Engineer: The target is the maleylpyruvate isomerase N-terminal domain-containing protein from a Caldilineaceae bacterium.

Target sequence: MQTQFTALNDEIIAFVERCPDTLWRASCANDGRTVAVVAHHIASSHEPVLQLAQMVANAQPLPPLSHELFDAANAEHAQQAAHCTQAEVSALLREKGQTVVTALHQLTAEQLARTAHIAFVNATMRAQDVIEQILIGHARLHFANMQATSE

Starting minibinder: PSRLFLKLKKYASKISSKTIKKKYKKYLETEEFLEFAEENDGVSDSEVNSIFFLIYLFIYSFSQ

Co-folded model of the target and the binder:
Amino acid sequence: MQTQFTALNDEIIAFVERCPDTLWRASCANDGRTVAVVAHHIASSHEPVLQLAQMVANAQPLPPLSHELFDAANAEHAQQAAHCTQAEVSALLREKGQTVVTALHQLTAEQLARTAHIAFVNATMRAQDVIEQILIGHARLHFANMQATSE
Amino acid sequence: PSRLFLKLKKYASKISSKTIKKKYKKYLETEEFLEFAEENDGVSDSEVNSIFFLIYLFIYSFSQ
Repeated sequence: MQTQFTALNDEIIAFVERCPDTLWRASCANDGRTVAVVAHHIASSHEPVLQLAQMVANAQPLPPLSHELFDAANAEHAQQAAHCTQAEVSALLREKGQTVVTALHQLTAEQLARTAHIAFVNATMRAQDVIEQILIGHARLHFANMQATSE
Repeated sequence: PSRLFLKLKKYASKISSKTIKKKYKKYLETEEFLEFAEENDGVSDSEVNSIFFLIYLFIYSFSQ
């Protein structure tokens, strides 16, 4: 999982750093946001999703984070990130990516096997599932949409 | 009100951003959170800090 995350995050960084301004401000494929906003959302989501996975891994009580709260936050984020630059997002991906890698390295198999109910998914998930399906899977889906915009 | 709710409300009142503070306080007043807080009144101070930080990160990360 660390290797998969690092490989994906490095691919996103490379894309962002090479992204011309016309593509950067274009409407992202299969999304109502620009490529810039989608890329900023990927970088901004790393730390919250990592904290969620760590709390599951440590058997800590999870407050209910509803899909409605998450959707409202996303809409407001789009407005706040509208003017971000490739350099700003690249730097954020590197900083947050390192935080994720350091934390994932410290998780044991026993911690990864612990489960909790994840309200915005409406499912019971292992800490490993949060990392693979949300941290990595969410980023991979958005990145695929960014790549499709360049085609 | 539960001890967890009261501690989180106190922590939220110290948030410097008016926008984040308002959203945080609104979240604490939801039926789902109030139910959670009553069910988890016995959490440690370390667990309270983790819960505060998780909610803060989700609100902060998408409010900027």

Analyst: All structures and binding effects discussed here are computed predictions rather than measurements.

Engineer: The first mutant has methionine in place of the binder's Ile55 and leucine in place of Phe58, both in helix 4. Ile55 touches target Pro63, while Phe58 meets Pro48, Leu65 and Phe70. Which way does affinity move?

Analyst: Downward, in the prediction. Both replacements keep those partners, but binder Leu54 loses target Leu65, while binder Phe33 gains Pro64. The new shapes may fit this hydrophobic surface less snugly. The starting sequence remains our working design.

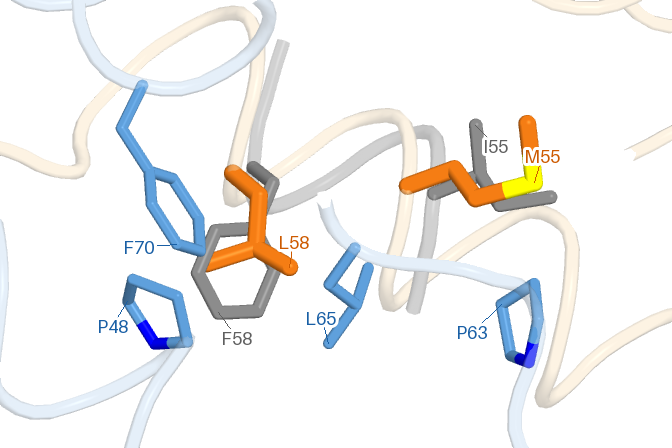
Leu58 and Met55 by target Pro48, Pro63, Leu65 and Phe70, with old side chains gray, new ones orange and target residues blue. In every panel, a dashed line is a polar contact in that particular model; a bond that most other predictions lack is treated as absent in the text.

Engineer: Binder Ile51, also in helix 4, rests against target Pro63. With alanine in its place, is the mutant a poorer binder than the working design?

Analyst: Yes, it is predicted to be poorer. Alanine still reaches Pro63, but its methyl group probably covers less of the ring.

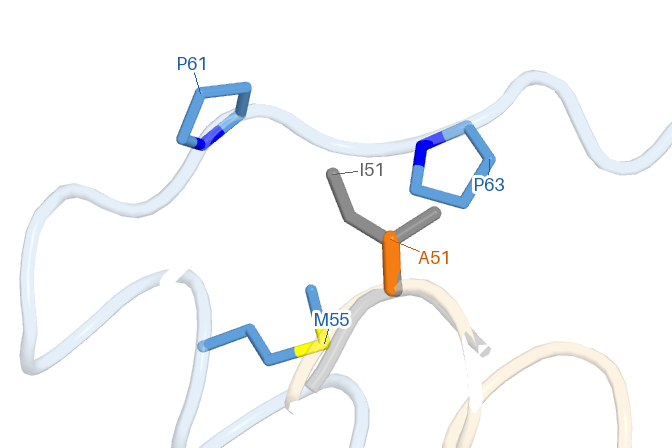
Alanine in place of Ile51, near target Met55, Pro61 and Pro63.

Engineer: How would binding shift with isoleucine in place of Val43, a loop residue touching target Pro61, and phenylalanine in place of Ile55, which meets Pro63?

Analyst: It would likely weaken sharply. Ile43 only grazes Pro61, while Phe55 reaches Leu65 and Leu69 as well as Pro63. The extra bulk may disturb the fit, though either mutation could be responsible.

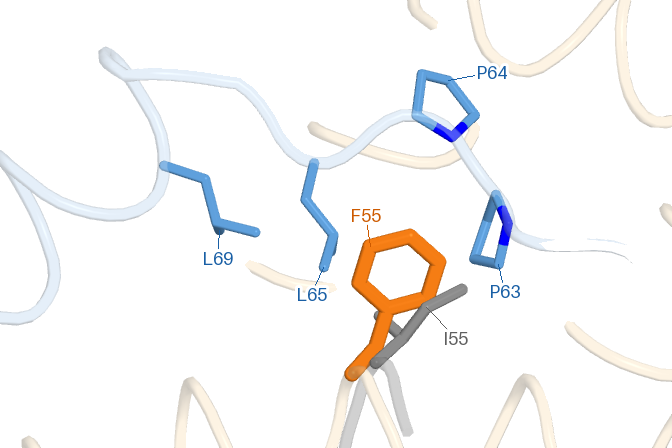
Phenylalanine in place of Ile55, near target Pro63, Pro64, Leu65 and Leu69.

Engineer: Ser61, late in binder helix 4, hydrogen-bonds to the backbone of target Ser44. A colleague thinks leucine in its place would bind more poorly. Is that true?

Analyst: No, predicted binding is stronger. Leucine gives up the hydrogen bond but lies against the target's His41, Ser44, Ser45 and Pro48. Covering that helical surface seems worth more than the polar link. Leu61 joins the working design.

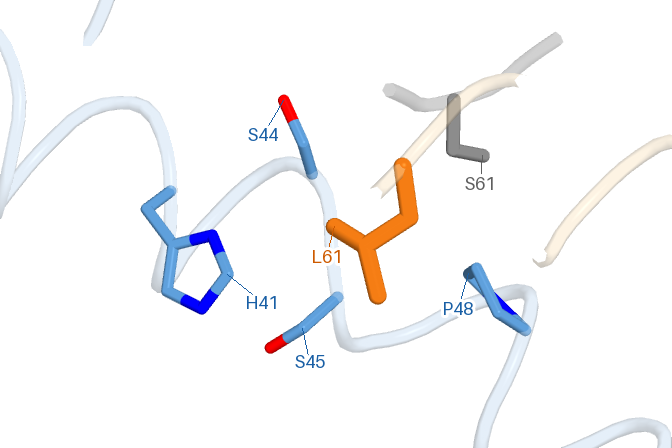
Leucine in place of Ser61, near target His41, Ser44, Ser45 and Pro48.

Engineer: Take leucine in place of both Ile51 and Ile59 in helix 4, which touch target Pro63 and Leu69 respectively. Is binding up, down or flat?

Analyst: Far down, as modelled, with no reliable placement of the binder. Leucine is just as large but branches farther from the backbone, so shape may matter at either position.

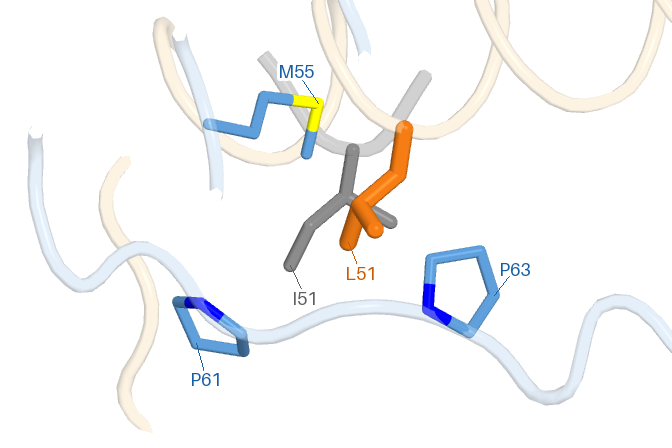
Leucine in place of Ile51, near target Met55, Pro61 and Pro63.

Engineer: The binder's terminal Gln64 only brushes target His40, His77, Ala78 and Ala81. Tell me whether arginine in its place gains or loses affinity.

Analyst: It is predicted to lose a great deal. Arginine finds no lasting partner, binder Leu57 loses target Glu47, and binder Tyr27 gains side-chain contact with Pro64. These small changes hardly explain such a drop.

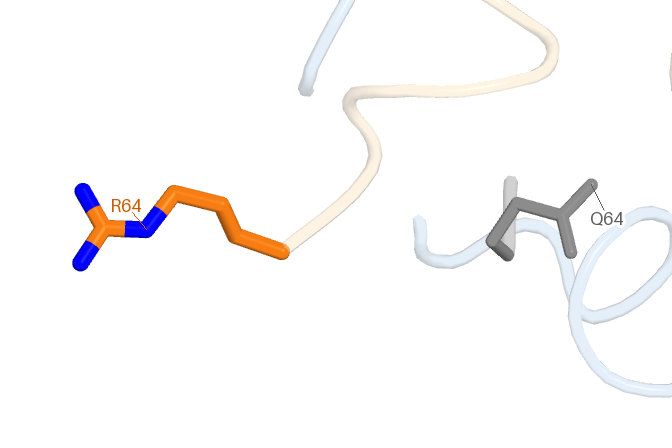
Arginine in place of Gln64, with the old binder laid onto the new pose and no target residue close enough to draw.

Engineer: Which way does affinity go with only leucine in place of Ile51, beside target Pro63?

Analyst: Steeply downward in the prediction, again without a dependable binding arrangement. This mutation therefore suffices for a large loss, without Leu59. Since alanine also fares worse, I infer that the site favors isoleucine's particular shape.

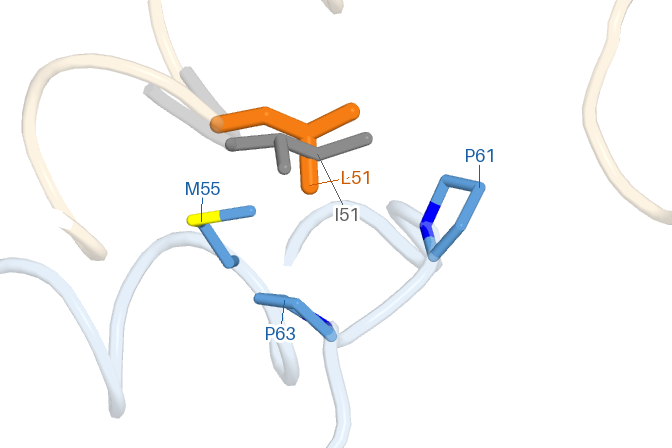
Leucine alone in place of Ile51, near target Met55, Pro61 and Pro63.

Engineer: In the working design, Phe58 sits among target Pro48, Leu52, Leu65, Phe70 and Phe120. Does tyrosine in its place make a poorer binder?

Analyst: Yes, a much poorer one is expected. The ring keeps those neighbors except Leu52, and binder Ser63 picks up target Asn74. Tyrosine's hydroxyl probably crowds this nonpolar pocket, where it would shed water without a good hydrogen-bond partner.

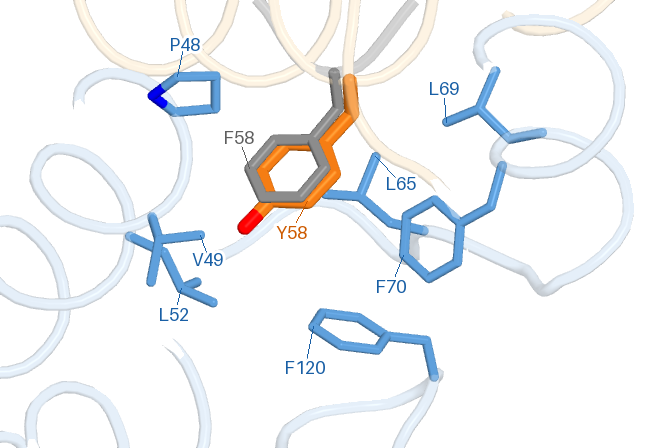
Tyrosine in place of Phe58, near target Pro48, Leu52, Leu65, Phe70 and Phe120.

Engineer: In binder helix 4, Glu47 touches target Pro61 and Phe53 touches Gln51. How would binding respond to aspartate in place of Glu47 and lysine in place of Phe53?

Analyst: It would probably strengthen. Asp47 keeps Pro61 and adds a hydrogen bond to target Gln60, while Lys53 still lies against Gln51. The shorter acid may be better positioned, and lysine may suit a polar neighbor, but their contributions cannot be separated. Both enter the working design.

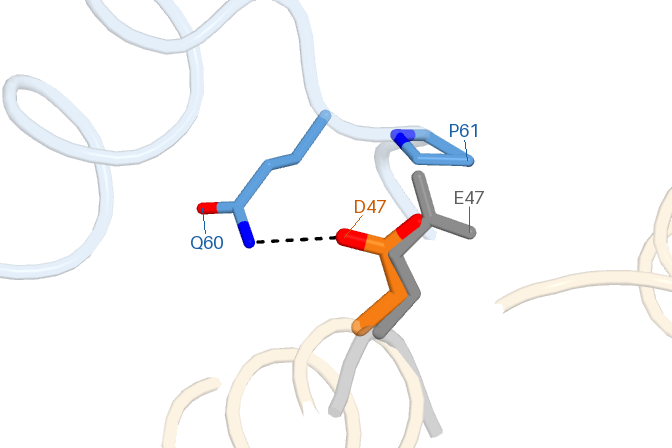
Aspartate in place of Glu47, near target Gln60 and Pro61.

Engineer: Phe62, near the end of helix 4, leans on target Phe70. My colleague expects poorer binding with isoleucine in its place. Do you agree?

Analyst: No, predicted binding is comparable. Isoleucine touches Leu69, Phe70 and Ala73, suggesting that a nonaromatic hydrophobic group can serve here. With no clear gain, Phe62 stays.

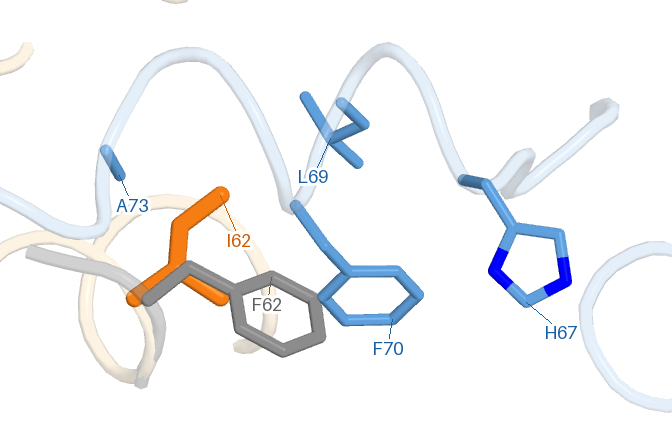
Isoleucine in place of Phe62, near target Leu69, Phe70 and Ala73.

Engineer: Now aspartate in place of Ser17, in a binder loop, and lysine in place of Asn49, in helix 4. Neither original residue has a persistent target contact. Up, down or flat?

Analyst: Up, by the prediction. Neither replacement settles against the target either, so contacts don't explain the gain. An effect on the binder's fold or charge distribution is conceivable. The working design takes both.

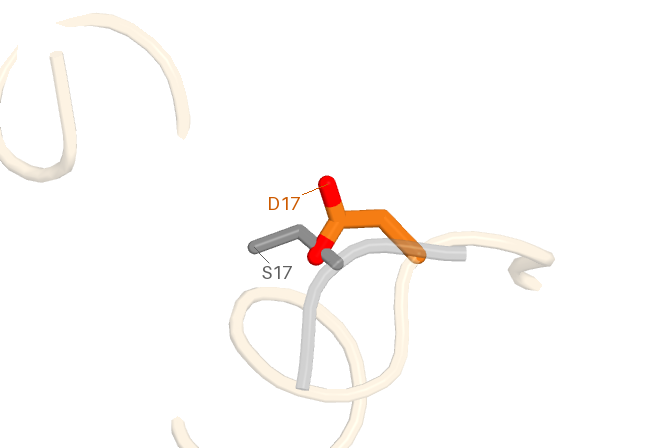
Aspartate in place of Ser17, with no target residue close enough to draw.

Engineer: Binder Leu61 now covers target Ser44, Ser45 and Pro48. Does alanine in its place gain or lose affinity?

Analyst: It loses predicted affinity. Alanine keeps Ser44 and Pro48 but misses Ser45, and binder Asn40 loses target Pro61. Leucine has outperformed both serine and alanine, probably by filling more space, so it stays.

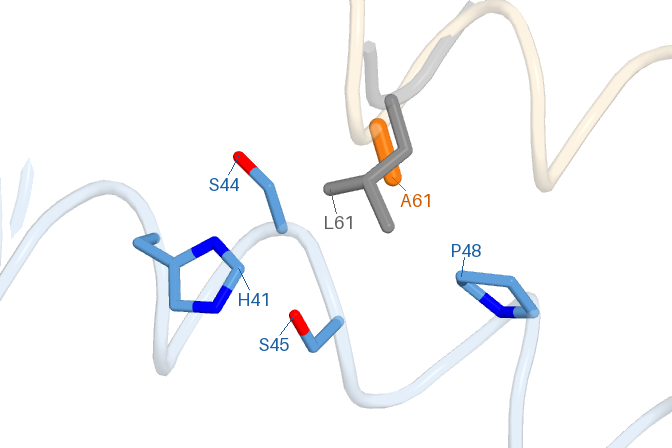
Alanine in place of Leu61, near target His41, Ser44, Ser45 and Pro48.

Engineer: Phe36, in binder helix 3, spans the target loop from Pro61 through Pro64, and the backbone of Ser63, in helix 4, hydrogen-bonds to target Gln80. Where does affinity head with aspartate in place of Phe36 and glutamine in place of Ser63?

Analyst: Far downward, computationally, and the binder's position becomes uncertain. A short charged group seems ill suited to that proline-rich surface, though Gln63 may contribute too.

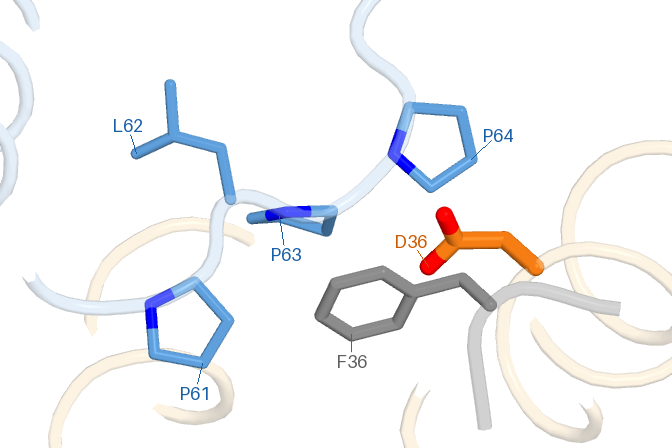
Aspartate in place of Phe36, near target Pro61, Leu62, Pro63 and Pro64.

Engineer: Consider glutamine in place of that same Phe36, plus asparagine in place of Ser50. This helix 4 serine touches target Met55, hydrogen-bonds to Gln60, and bonds through its backbone to Gln51. Is that a poorer binder?

Analyst: Yes, far poorer in the prediction, with no trustworthy arrangement of the complex. Both mutants with a polar residue at 36 suffer, which suggests the ring matters, but each carries another mutation.

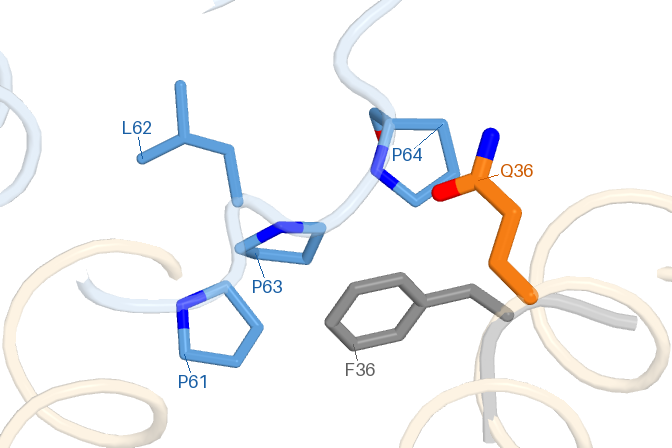
Glutamine in place of Phe36, near target Pro61 through Pro64, with the mutant laid onto the earlier design's pose.

Engineer: What would happen to binding with methionine in place of Ser50, the partner of target Gln51, Met55 and Gln60, and lysine in place of Phe62, now touching Phe70, Ala73 and Asn74?

Analyst: It would likely weaken greatly. Met50 keeps Gln51 and Met55 but loses the Gln60 bond, and Lys62 retains only Phe70. Binder Asp17 and Ile20 gain target His77, and Lys53 pairs with target Glu47. However, binder Lys23 loses its salt bridge to Glu76, and Leu57 loses Gln51. The missing hydrogen bond or the charge beside Phe70 could each be costly.

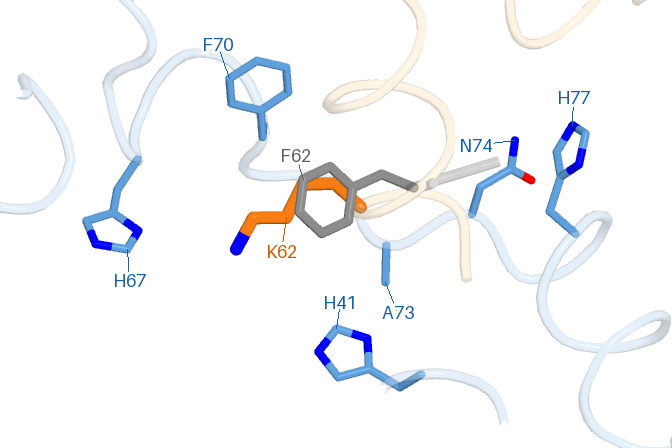
Lysine in place of Phe62, near target Phe70, Ala73, Asn74 and His77.

Engineer: Binder Leu54, midway along helix 4, contacts target Gln51, Leu52, Met55, Pro63 and Leu65, while Leu61 covers Ser44, Ser45 and Pro48. My colleague predicts poorer binding with proline in place of Leu54 and arginine in place of Leu61. What is your view?

Analyst: The prediction agrees, by a wide margin, and yields no credible bound position. Proline may break the helix, and arginine puts a charge where leucine fits well. Either could account for it.

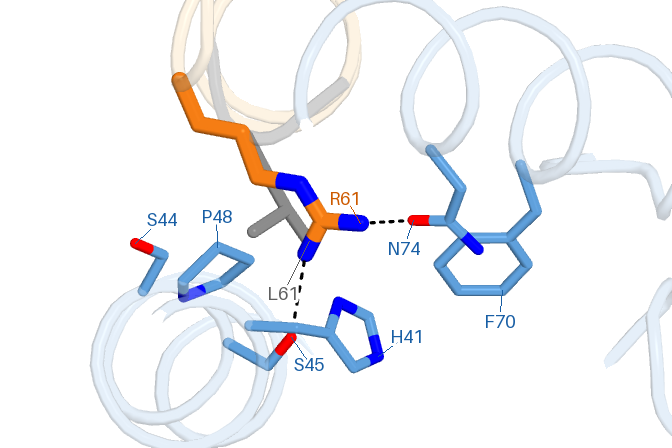
Arginine in place of Leu61, near target His41, Ser44, Ser45 and Pro48.

Engineer: Which design comes out best overall?

Analyst: The one carrying Asp17, Asp47, Lys49, Lys53 and Leu61. It is predicted to bind far better than the start, with a confidently modelled interface.

Final sequence: PSRLFLKLKKYASKISDKTIKKKYKKYLETEEFLEFAEENDGVSDSDVKSIFKLIYLFIYLFSQ

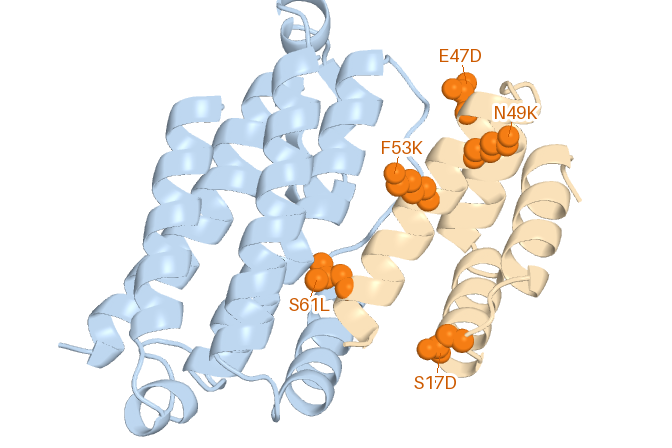
The whole final complex, with the target pale blue, the binder pale orange and side chains that differ from the start as orange spheres.

Engineer: What does this target want from a binder?

Analyst: The predictions favor closely fitted hydrophobic side chains along helix 4. That means isoleucine at binder position 51 against target Pro63, phenylalanine at 58 among Pro48, Leu65 and Phe70, and leucine at 61 over Ser44, Ser45 and Pro48. Position 62 accepts phenylalanine or isoleucine beside Phe70. Binder Phe36, Leu54 and Ile55 also grip the target's proline-rich loop and look worth keeping, though they change only in paired mutations.

Around that core, the favored design has Asp47 and Ser50 hydrogen-bonding to target Gln60, Lys53 beside Gln51, and Lys23 paired with Glu76. Its Asp17 and Lys49 are favored as a pair, for unclear reasons.

The predictions argue against alanine or leucine at 51, tyrosine at 58, small residues at 61 and arginine at 64. More tentatively, they disfavor polar replacements at 36, charges at 61 or 62, and proline within helix 4.